# Reviewing a nanobody against a DUF309 protein

An arginine at the end of a helix marks this site on the target, a DUF309 domain-containing protein from the Cyanobacteriota/Melainabacteria group. Beside it lie a polar loop and a helical surface rich in aromatic side chains. All structures and changes in binding described here are computed, not measured.

Target sequence: MNEKERMEEFLTGVGQFNRREFFECHETLEHLWTNDRSPERELIQGIIQIAVGYYHYLRSNRVGALKLLTRGLARVKKFQDKTMRLNIRQFALDVESNIHSIETSQVDTFPPITIPIIEVLQD

Starting nanobody: QVQLQESGGGSVQAGGSLRLSCVASGSISSIDYTDWYRQAPGKQRELVAGIRGNDRADYGDFVKGRFTISRDNAKNTVYLQMDSLKPEDTAVYYCAATTIGEGFLLKRYWGHGTQVTVSS

Folding the sequences together gives this model.
């Protein structure tokens, strides 16, 4: 897979995330992640984990949501802005805010959260 | 690996009821979600209902209280009770099981489907 094809597949996965197609996002990015040997492999894994975390949230699985959102956030926070053309800082802040809201809610309720968009930066 | 077998489909008149069954075998202890999907000819597959290990259920908007998902862990079976059936419910119904693998990756397994036909 050349760099153009790699970036196209990555952005396909980001688009799926932004449409809340979290299962599809994870399938697309897992395919990319499996064969990726770049330093960004860990960023891709972090986004996969966050997508699966929101999948669990939408399925009313609080434990799965918190576990995967937290693990994915830790990976994403290692990367600087513009890595793979993403606004990483804003995305990380939004995910962190969601984790806090879920953590501080009653265990038998789900707080209303705004699931973030991953902004793709223009050149 | 997880194998799924659906049963209980068939033909009914509008207003009737059917109960679908999905029996799971293989690595069943790893299943996090079991879902029913349906697909009518020429349409996209859509979620009907899902159930988690703690028996929490969710439903597609079109269900509107007509369908109930349940589980019998002793038989490794998930049921879909379908009441007040409409011709619009005519579709192939698929059971799907979702597991979380290493690295928290999801893997989904599908049954072969069972036909439900609702006559006006």
């Amino acid at each position: 897979m050349n760099e153009k094809e790699r970036m196209e597949e990555f952005l396909t996965g980001v688009g799926q995330f932004n449409r809340r197609e979290f299962f599809e996002c994870h399938e697309t990015l897992e395919h990319l992640w499996t064969n990726d040997r770049s330093p960004e492999r860990e960023l891709i894994q972090g986004i996969i984990q966050i997508a699966v975390g929101y999948y669990h949230y939408l399925r009313s699985n609080r434990v799965g949501a918190l576990k995967l959102l937290t693990r994915g956030l830790a990976r994403v926070k290692k990367f600087q802005d513009k890595t793979m053309r993403l606004n990483i800082r804003q995305f990380a802040l939004d995910v962190e805010s969601n984790i806090h809201s879920i953590e501080t809610s009653q265990v038998d309720t789900f707080p209303p959260i705004t699931i973030p968009i991953i902004e793709v930066l223009q050149d | 690996q997880v194998q799924l077998q659906e049963s209980g489909g068939g033909s009914v008149q509008a207003g009737g009821s059917l109960r679908l069954s999905c029996v799971a075998s293989g690595s069943i202890s790893s299943i996090d979600y079991t879902d029913w999907y349906r697909q009518a000819p020429g349409k996209q597959r859509e979620l009907v209902a899902g159930i988690r290990g703690n028996d929490r259920a969710d439903y597609g908007d079109f269900v509107k209280g007509r369908f109930t998902i349940s589980r019998d862990n002793a038989k490794n079976t998930v049921y879909l009770q379908m009441d007040s059936l409409k011709p619009e419910d005519t579709a192939v119904y698929y059971c799907a099981a979702t597991t979380i693998g290493e690295g928290f990756l999801l893997k989904r397994y599908w049954g072969h489907g069972t036909q439900v036909t609702v006559s006006s």

Numbering runs sequentially along each chain, without an antibody scheme. The arginine, target R59, initially forms salt bridges with binder D35 and D58, while CDR3 lies across the neighbouring helices. Each variant is built on the incumbent, the best design so far, and compared with it.

## 1. R108W

R108W in CDR3 ranks worse than the starting design. The arginine rests against target F23 and hydrogen-bonds to Y55. Tryptophan may be unable to combine those roles, but the variant has no reliable predicted structure.

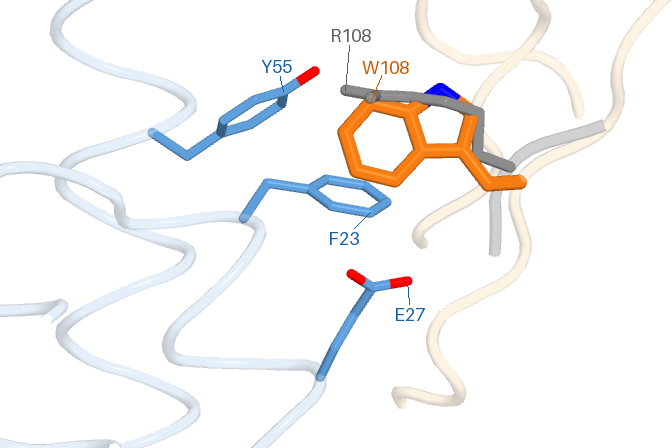
R108W overlaid on the incumbent's pose, with the old side chain gray, the new one orange and target F23, E27 and Y55 blue. Only one of the repeated predictions is pictured each time, with dashes for its possible hydrogen bonds; a bond that most other predictions lack is treated as absent in the text.

## 2. Y33W/T98L

With Y33W/T98L, the modelled interaction gets much weaker. In CDR1, Y33 lies against target Y55, H56 and R59 and hydrogen-bonds to H56 and N61; in CDR3, T98 only grazes target F23 and Y55. Losing the tyrosine is the likelier cause, though neither substitution is isolated and the new geometry is uncertain.

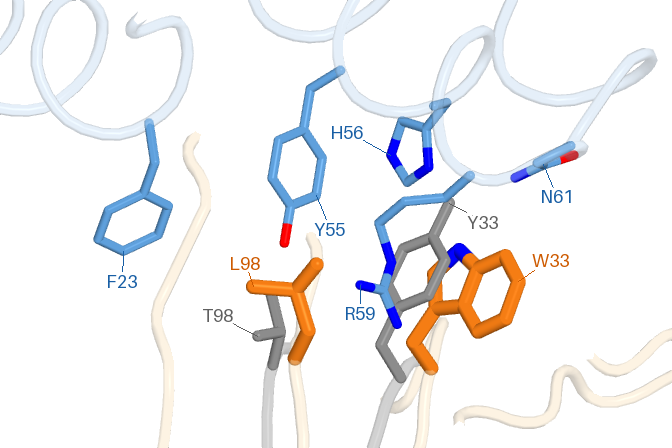
Y33W/T98L with target F23, Y55, H56, R59 and N61.

## 3. G50W/R52Y

The CDR2 pair G50W/R52Y scores below the incumbent. Binder G50 hardly reaches target R59, while binder R52 hydrogen-bonds to target N61 and the S60 backbone. The bulky rings might fit this loop poorly, but their placement is unresolved.

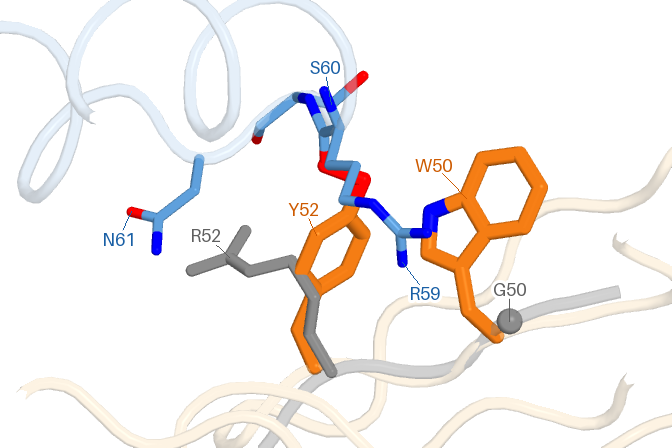
G50W/R52Y beside target R59, S60 and N61.

## 4. Y33H

Y33H is expected to give a weaker binder. Histidine keeps a polar ring in CDR1 but is shorter than tyrosine, so it may miss the hydrogen bonds to target H56 and N61. No dependable pose confirms this.

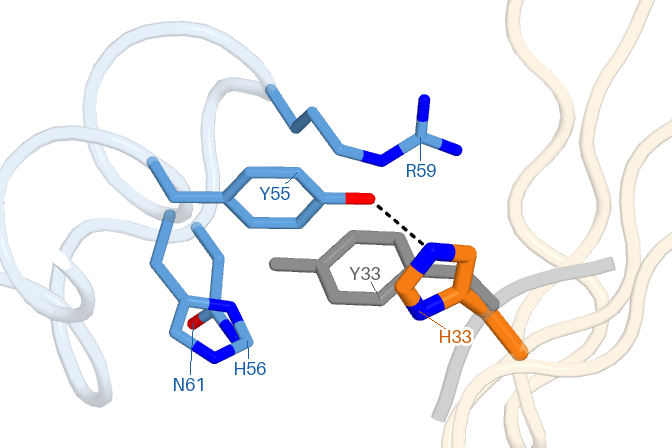
Y33H with target Y55, H56, R59 and N61.

## 5. F104N/R108K

F104N/R108K, both in CDR3, ranks worse. Binder F104 lies against target K67, L68 and R71, whose hydrocarbon portions should suit a ring better than a small amide. Lysine may also miss the hydrogen bond from binder R108 to target Y55. The new contacts are uncertain, and either substitution could be responsible.

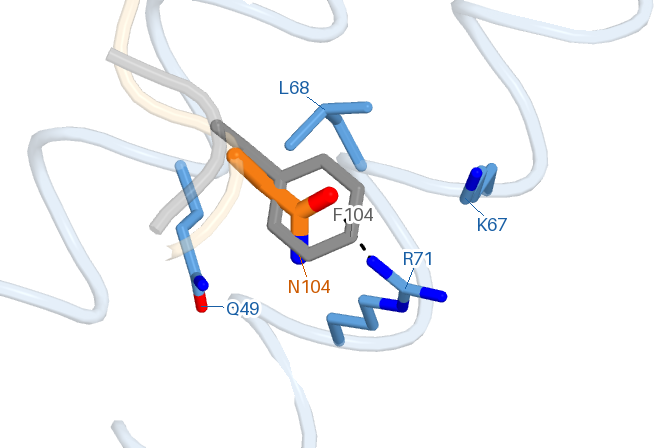
F104N near target Q49, K67, L68 and R71.

## 6. D35Q

D35Q alone scores far below the incumbent. This CDR1 aspartate forms a salt bridge with target R59, which neutral glutamine cannot do. Lost charge pairing is a plausible explanation, although the variant cannot be placed reliably.

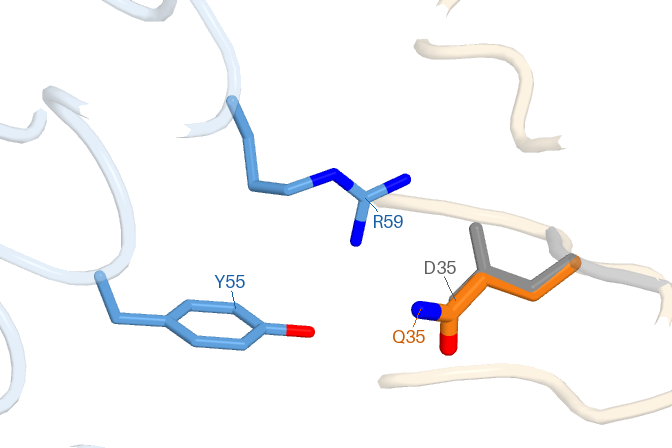
D35Q overlaid on the incumbent's pose, with target Y55 and R59.

## 7. D58E/L105S/L106V

The modelled interaction weakens sharply with D58E/L105S/L106V. In CDR2, D58 pairs with target R59. In CDR3, L105 touches target H26 and E30, and L106 nestles among target F23, H26, V52 and Y55. Shrinking the leucines probably costs hydrophobic contact, but no trustworthy pose emerges and the effects cannot be separated.

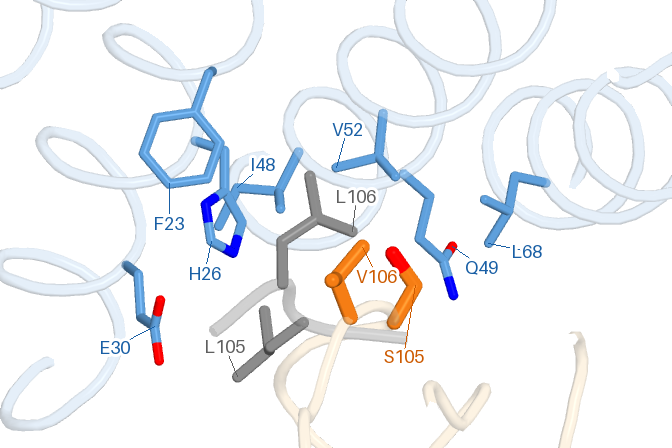
L105S/L106V with target F23, H26, E30, I48, Q49, V52 and L68.

## 8. R52K/L106K

R52K/L106K ranks far worse. It shortens the CDR2 side chain that bonds to target S60 and N61, and puts a charge where leucine meets target F23, V52 and Y55. Burying that charge could be costly, though the resulting arrangement is unclear.

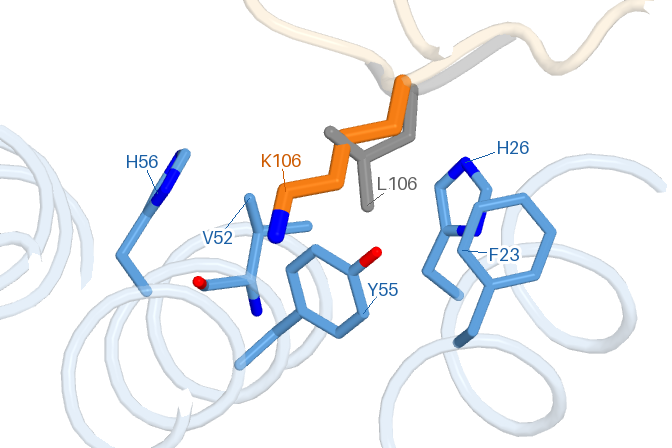
L106K overlaid on the incumbent's pose, with target F23, H26, V52, Y55 and H56.

## 9. G53R/T98I/K107R

G53R/T98I/K107R ranks better and becomes the incumbent. In CDR3, I98 presses on target F23, which threonine only brushed, and R107 forms a salt bridge with target E30, where lysine had no lasting partner. Position 53 in CDR2 makes no steady contact either way. The CDR3 gains plausibly outweigh the loss of binder R108's hydrogen bond to target Y55, but no single substitution can take the credit.

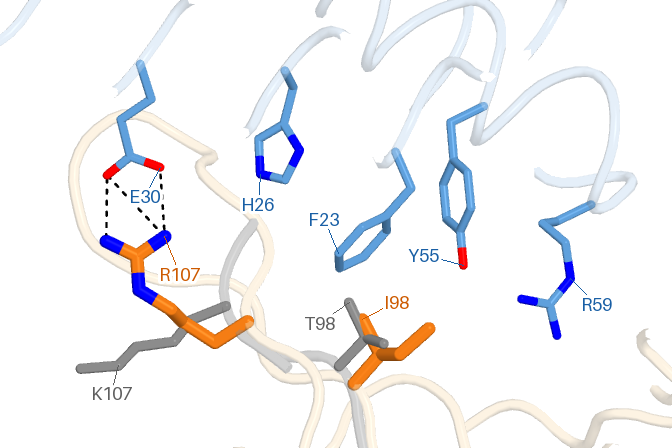
T98I/K107R with target F23, H26, E30, Y55 and R59.

## 10. D35K/D58E/L105Q

D35K/D58E/L105Q is expected to be a much weaker binder. Of the aspartates paired with target R59, one reverses charge and the other lengthens, while the leucine against target E30 turns polar. Repulsion between binder K35 and target R59 is a reasonable suspect, without a reliable structure to show it.

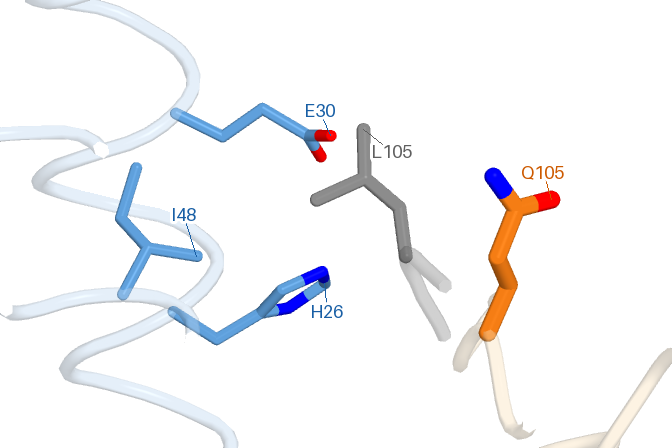
L105Q beside target H26, E30 and I48.

## 11. Y33I/L105F

Y33I/L105F scores below the incumbent. Binder I33 retains contact with target R59 but gives up tyrosine's contacts with Y55, H56 and N61, hydrogen bonds included. Binder F105 keeps target E30 and adds target W33, apparently too little to compensate.

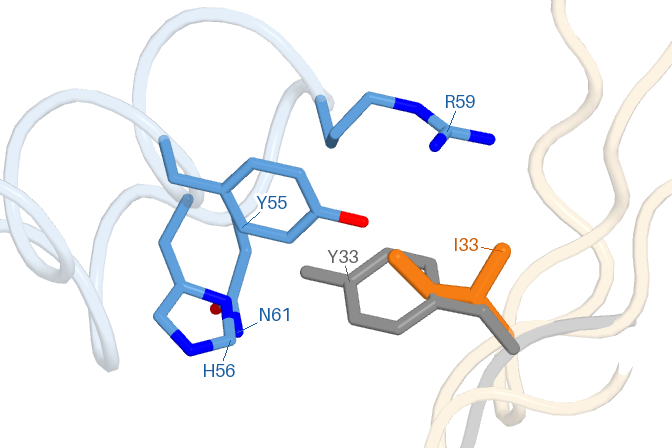
Y33I with target Y55, H56, R59 and N61.

## 12. Y33L

Y33L makes the modelled interaction far weaker. Leucine offers neither the ring that meets target Y55 and H56 nor a hydroxyl for hydrogen bonding. Its placement is uncertain, but hydrophobicity alone seems insufficient at this CDR1 position.

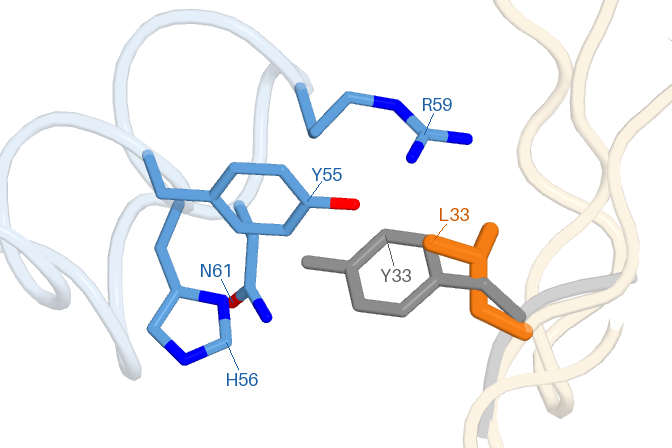
Y33L overlaid on the incumbent's pose, with target Y55, H56, R59 and N61.

## 13. R52Y/I98F/R108G

R52Y/I98F/R108G ranks much worse. In the incumbent, R52 leans on target N61, and both I98 and R108 touch target F23. The new rings may crowd their neighbours, while glycine removes a side chain altogether. With the pose unresolved, the cause stays open.

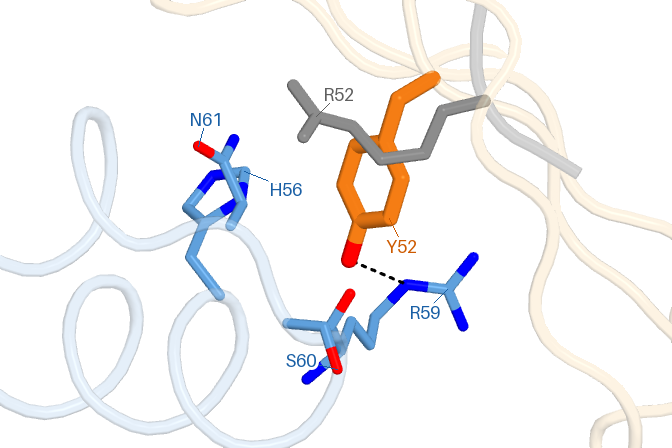
R52Y near target H56, R59, S60 and N61.

## 14. L106K

On its own, L106K scores far below the incumbent. Although the variant has no dependable pose, the result suggests that the largely nonpolar pocket of target F23, H26, V52 and Y55 suits leucine and resists a charge. This substitution could also account for variant 8.

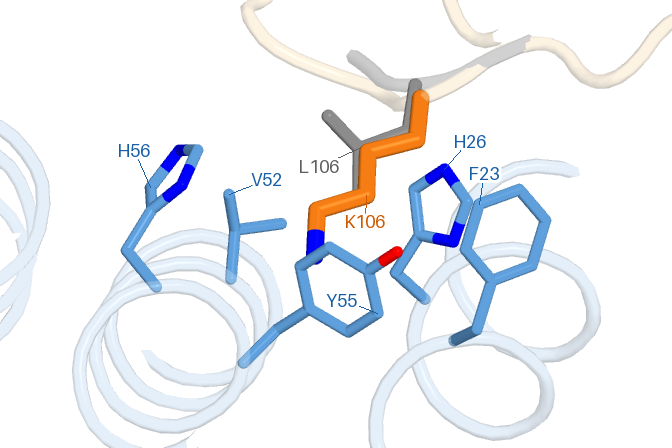
L106K superimposed on the incumbent's pose, among target F23, H26, V52, Y55 and H56.

## 15. D32I

With D32I, the modelled interaction gets much stronger, and the substitution is carried forward. This CDR1 position merely skims the target, at N61 before and H56 after. Elsewhere, binder F104 trades target L68 for target W33. These contacts do not explain so large a gain; removing the charge might favor a better loop conformation.

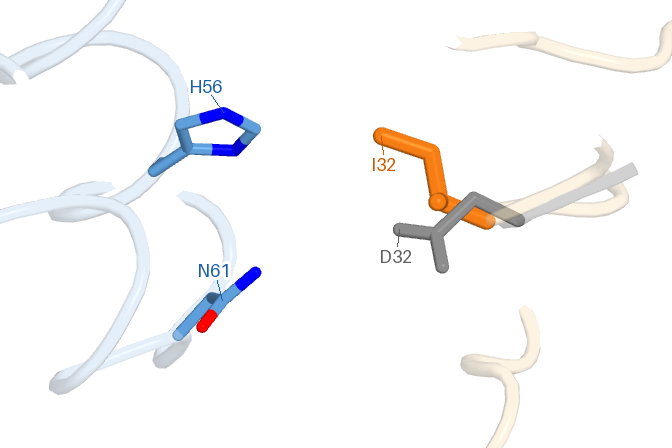
D32I beside target H56 and N61.

## 16. G50F/R52N

G50F/R52N scores above the incumbent and replaces it. In CDR2, F50 lays a ring against target R59, and N52 hydrogen-bonds to the backbone of target R59 as well as S60, the arginine's former partner. Binder D58 loses its salt bridge to R59, and binder F104 shifts from target W33 and Q45 to K67 and R71. Set against variant 3, this suggests that a ring fits at 50 when it is smaller or has a compact neighbour.

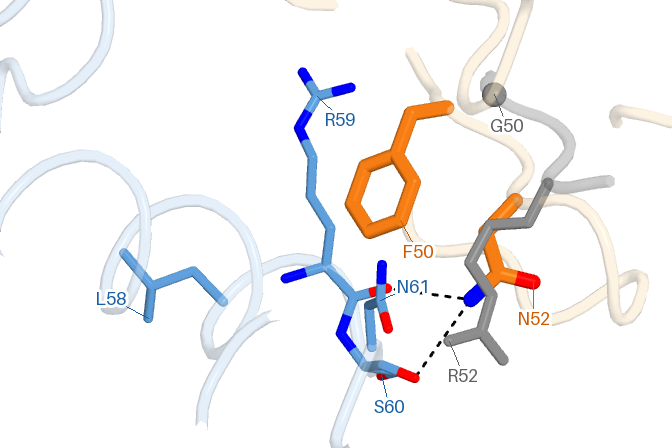
G50F/R52N with target L58, R59, S60 and N61.

## 17. R108V

R108V is expected to weaken binding. Valine preserves the CDR3 contact with target F23 but loses the salt bridge that arginine now makes with target E24. Binder I98 gains contact with target Y55, which apparently does not make up for the missing charge pair.

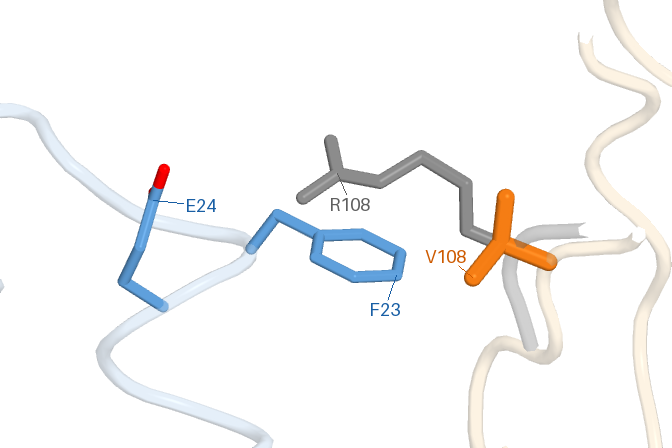
R108V beside target F23 and E24.

## 18. Y33T/D35E

The CDR1 pair Y33T/D35E ranks worse. Threonine touches only target R59, giving up Y55, H56 and N61. Binder E35 keeps the R59 salt bridge, lies against that arginine and adds a hydrogen bond to target Y55. Binder I98 also reaches Y55, while F104 moves from target K67 and R71 back to W33 and Q45. Since glutamate preserves the charge pair, the missing tyrosine is the likelier cause.

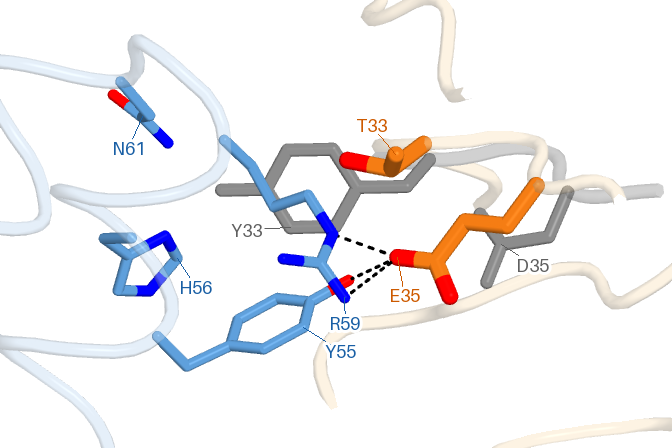
Y33T/D35E with target Y55, H56, R59 and N61.

## What the target wants

The best design is variant 16, carrying D32I/G50F/R52N/G53R/T98I/K107R. It ranks far better than the start, and its interface is predicted with confidence.

Final sequence: QVQLQESGGGSVQAGGSLRLSCVASGSISSIIYTDWYRQAPGKQRELVAFINRNDRADYGDFVKGRFTISRDNAKNTVYLQMDSLKPEDTAVYYCAAITIGEGFLLRRYWGHGTQVTVSS

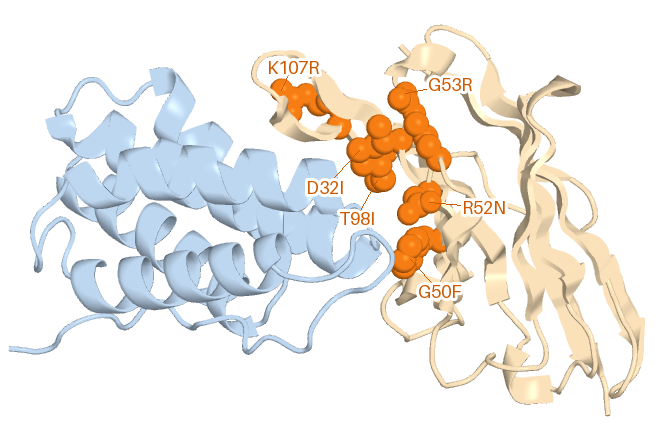
The final complex, with the target pale blue, the binder pale orange and side chains that differ from the start as orange spheres.

The predictions favor a binder that surrounds target R59, with tyrosine at 33, an acid at 35, and phenylalanine at 50 paired with asparagine at 52. The tyrosine also reaches target Y55, H56 and N61, and every variant replacing it ranks worse. The salt bridge from binder D58 appears dispensable alongside F50 and N52. Isoleucine is strongly preferred to aspartate at 32, for unclear reasons.

In CDR3, the predictions favor leucine at 106 in the pocket by target F23 and V52, and arginine at 108 facing target E24. Binder I98 on target F23 and binder R107 on target E30 are supported only as a group with R53. Hydrophobic residues at 104 and 105 are worth keeping, though neither position is tested alone. The clearest things to avoid are replacing binder Y33 or R108, removing the negative charge at 35 and putting lysine at 106.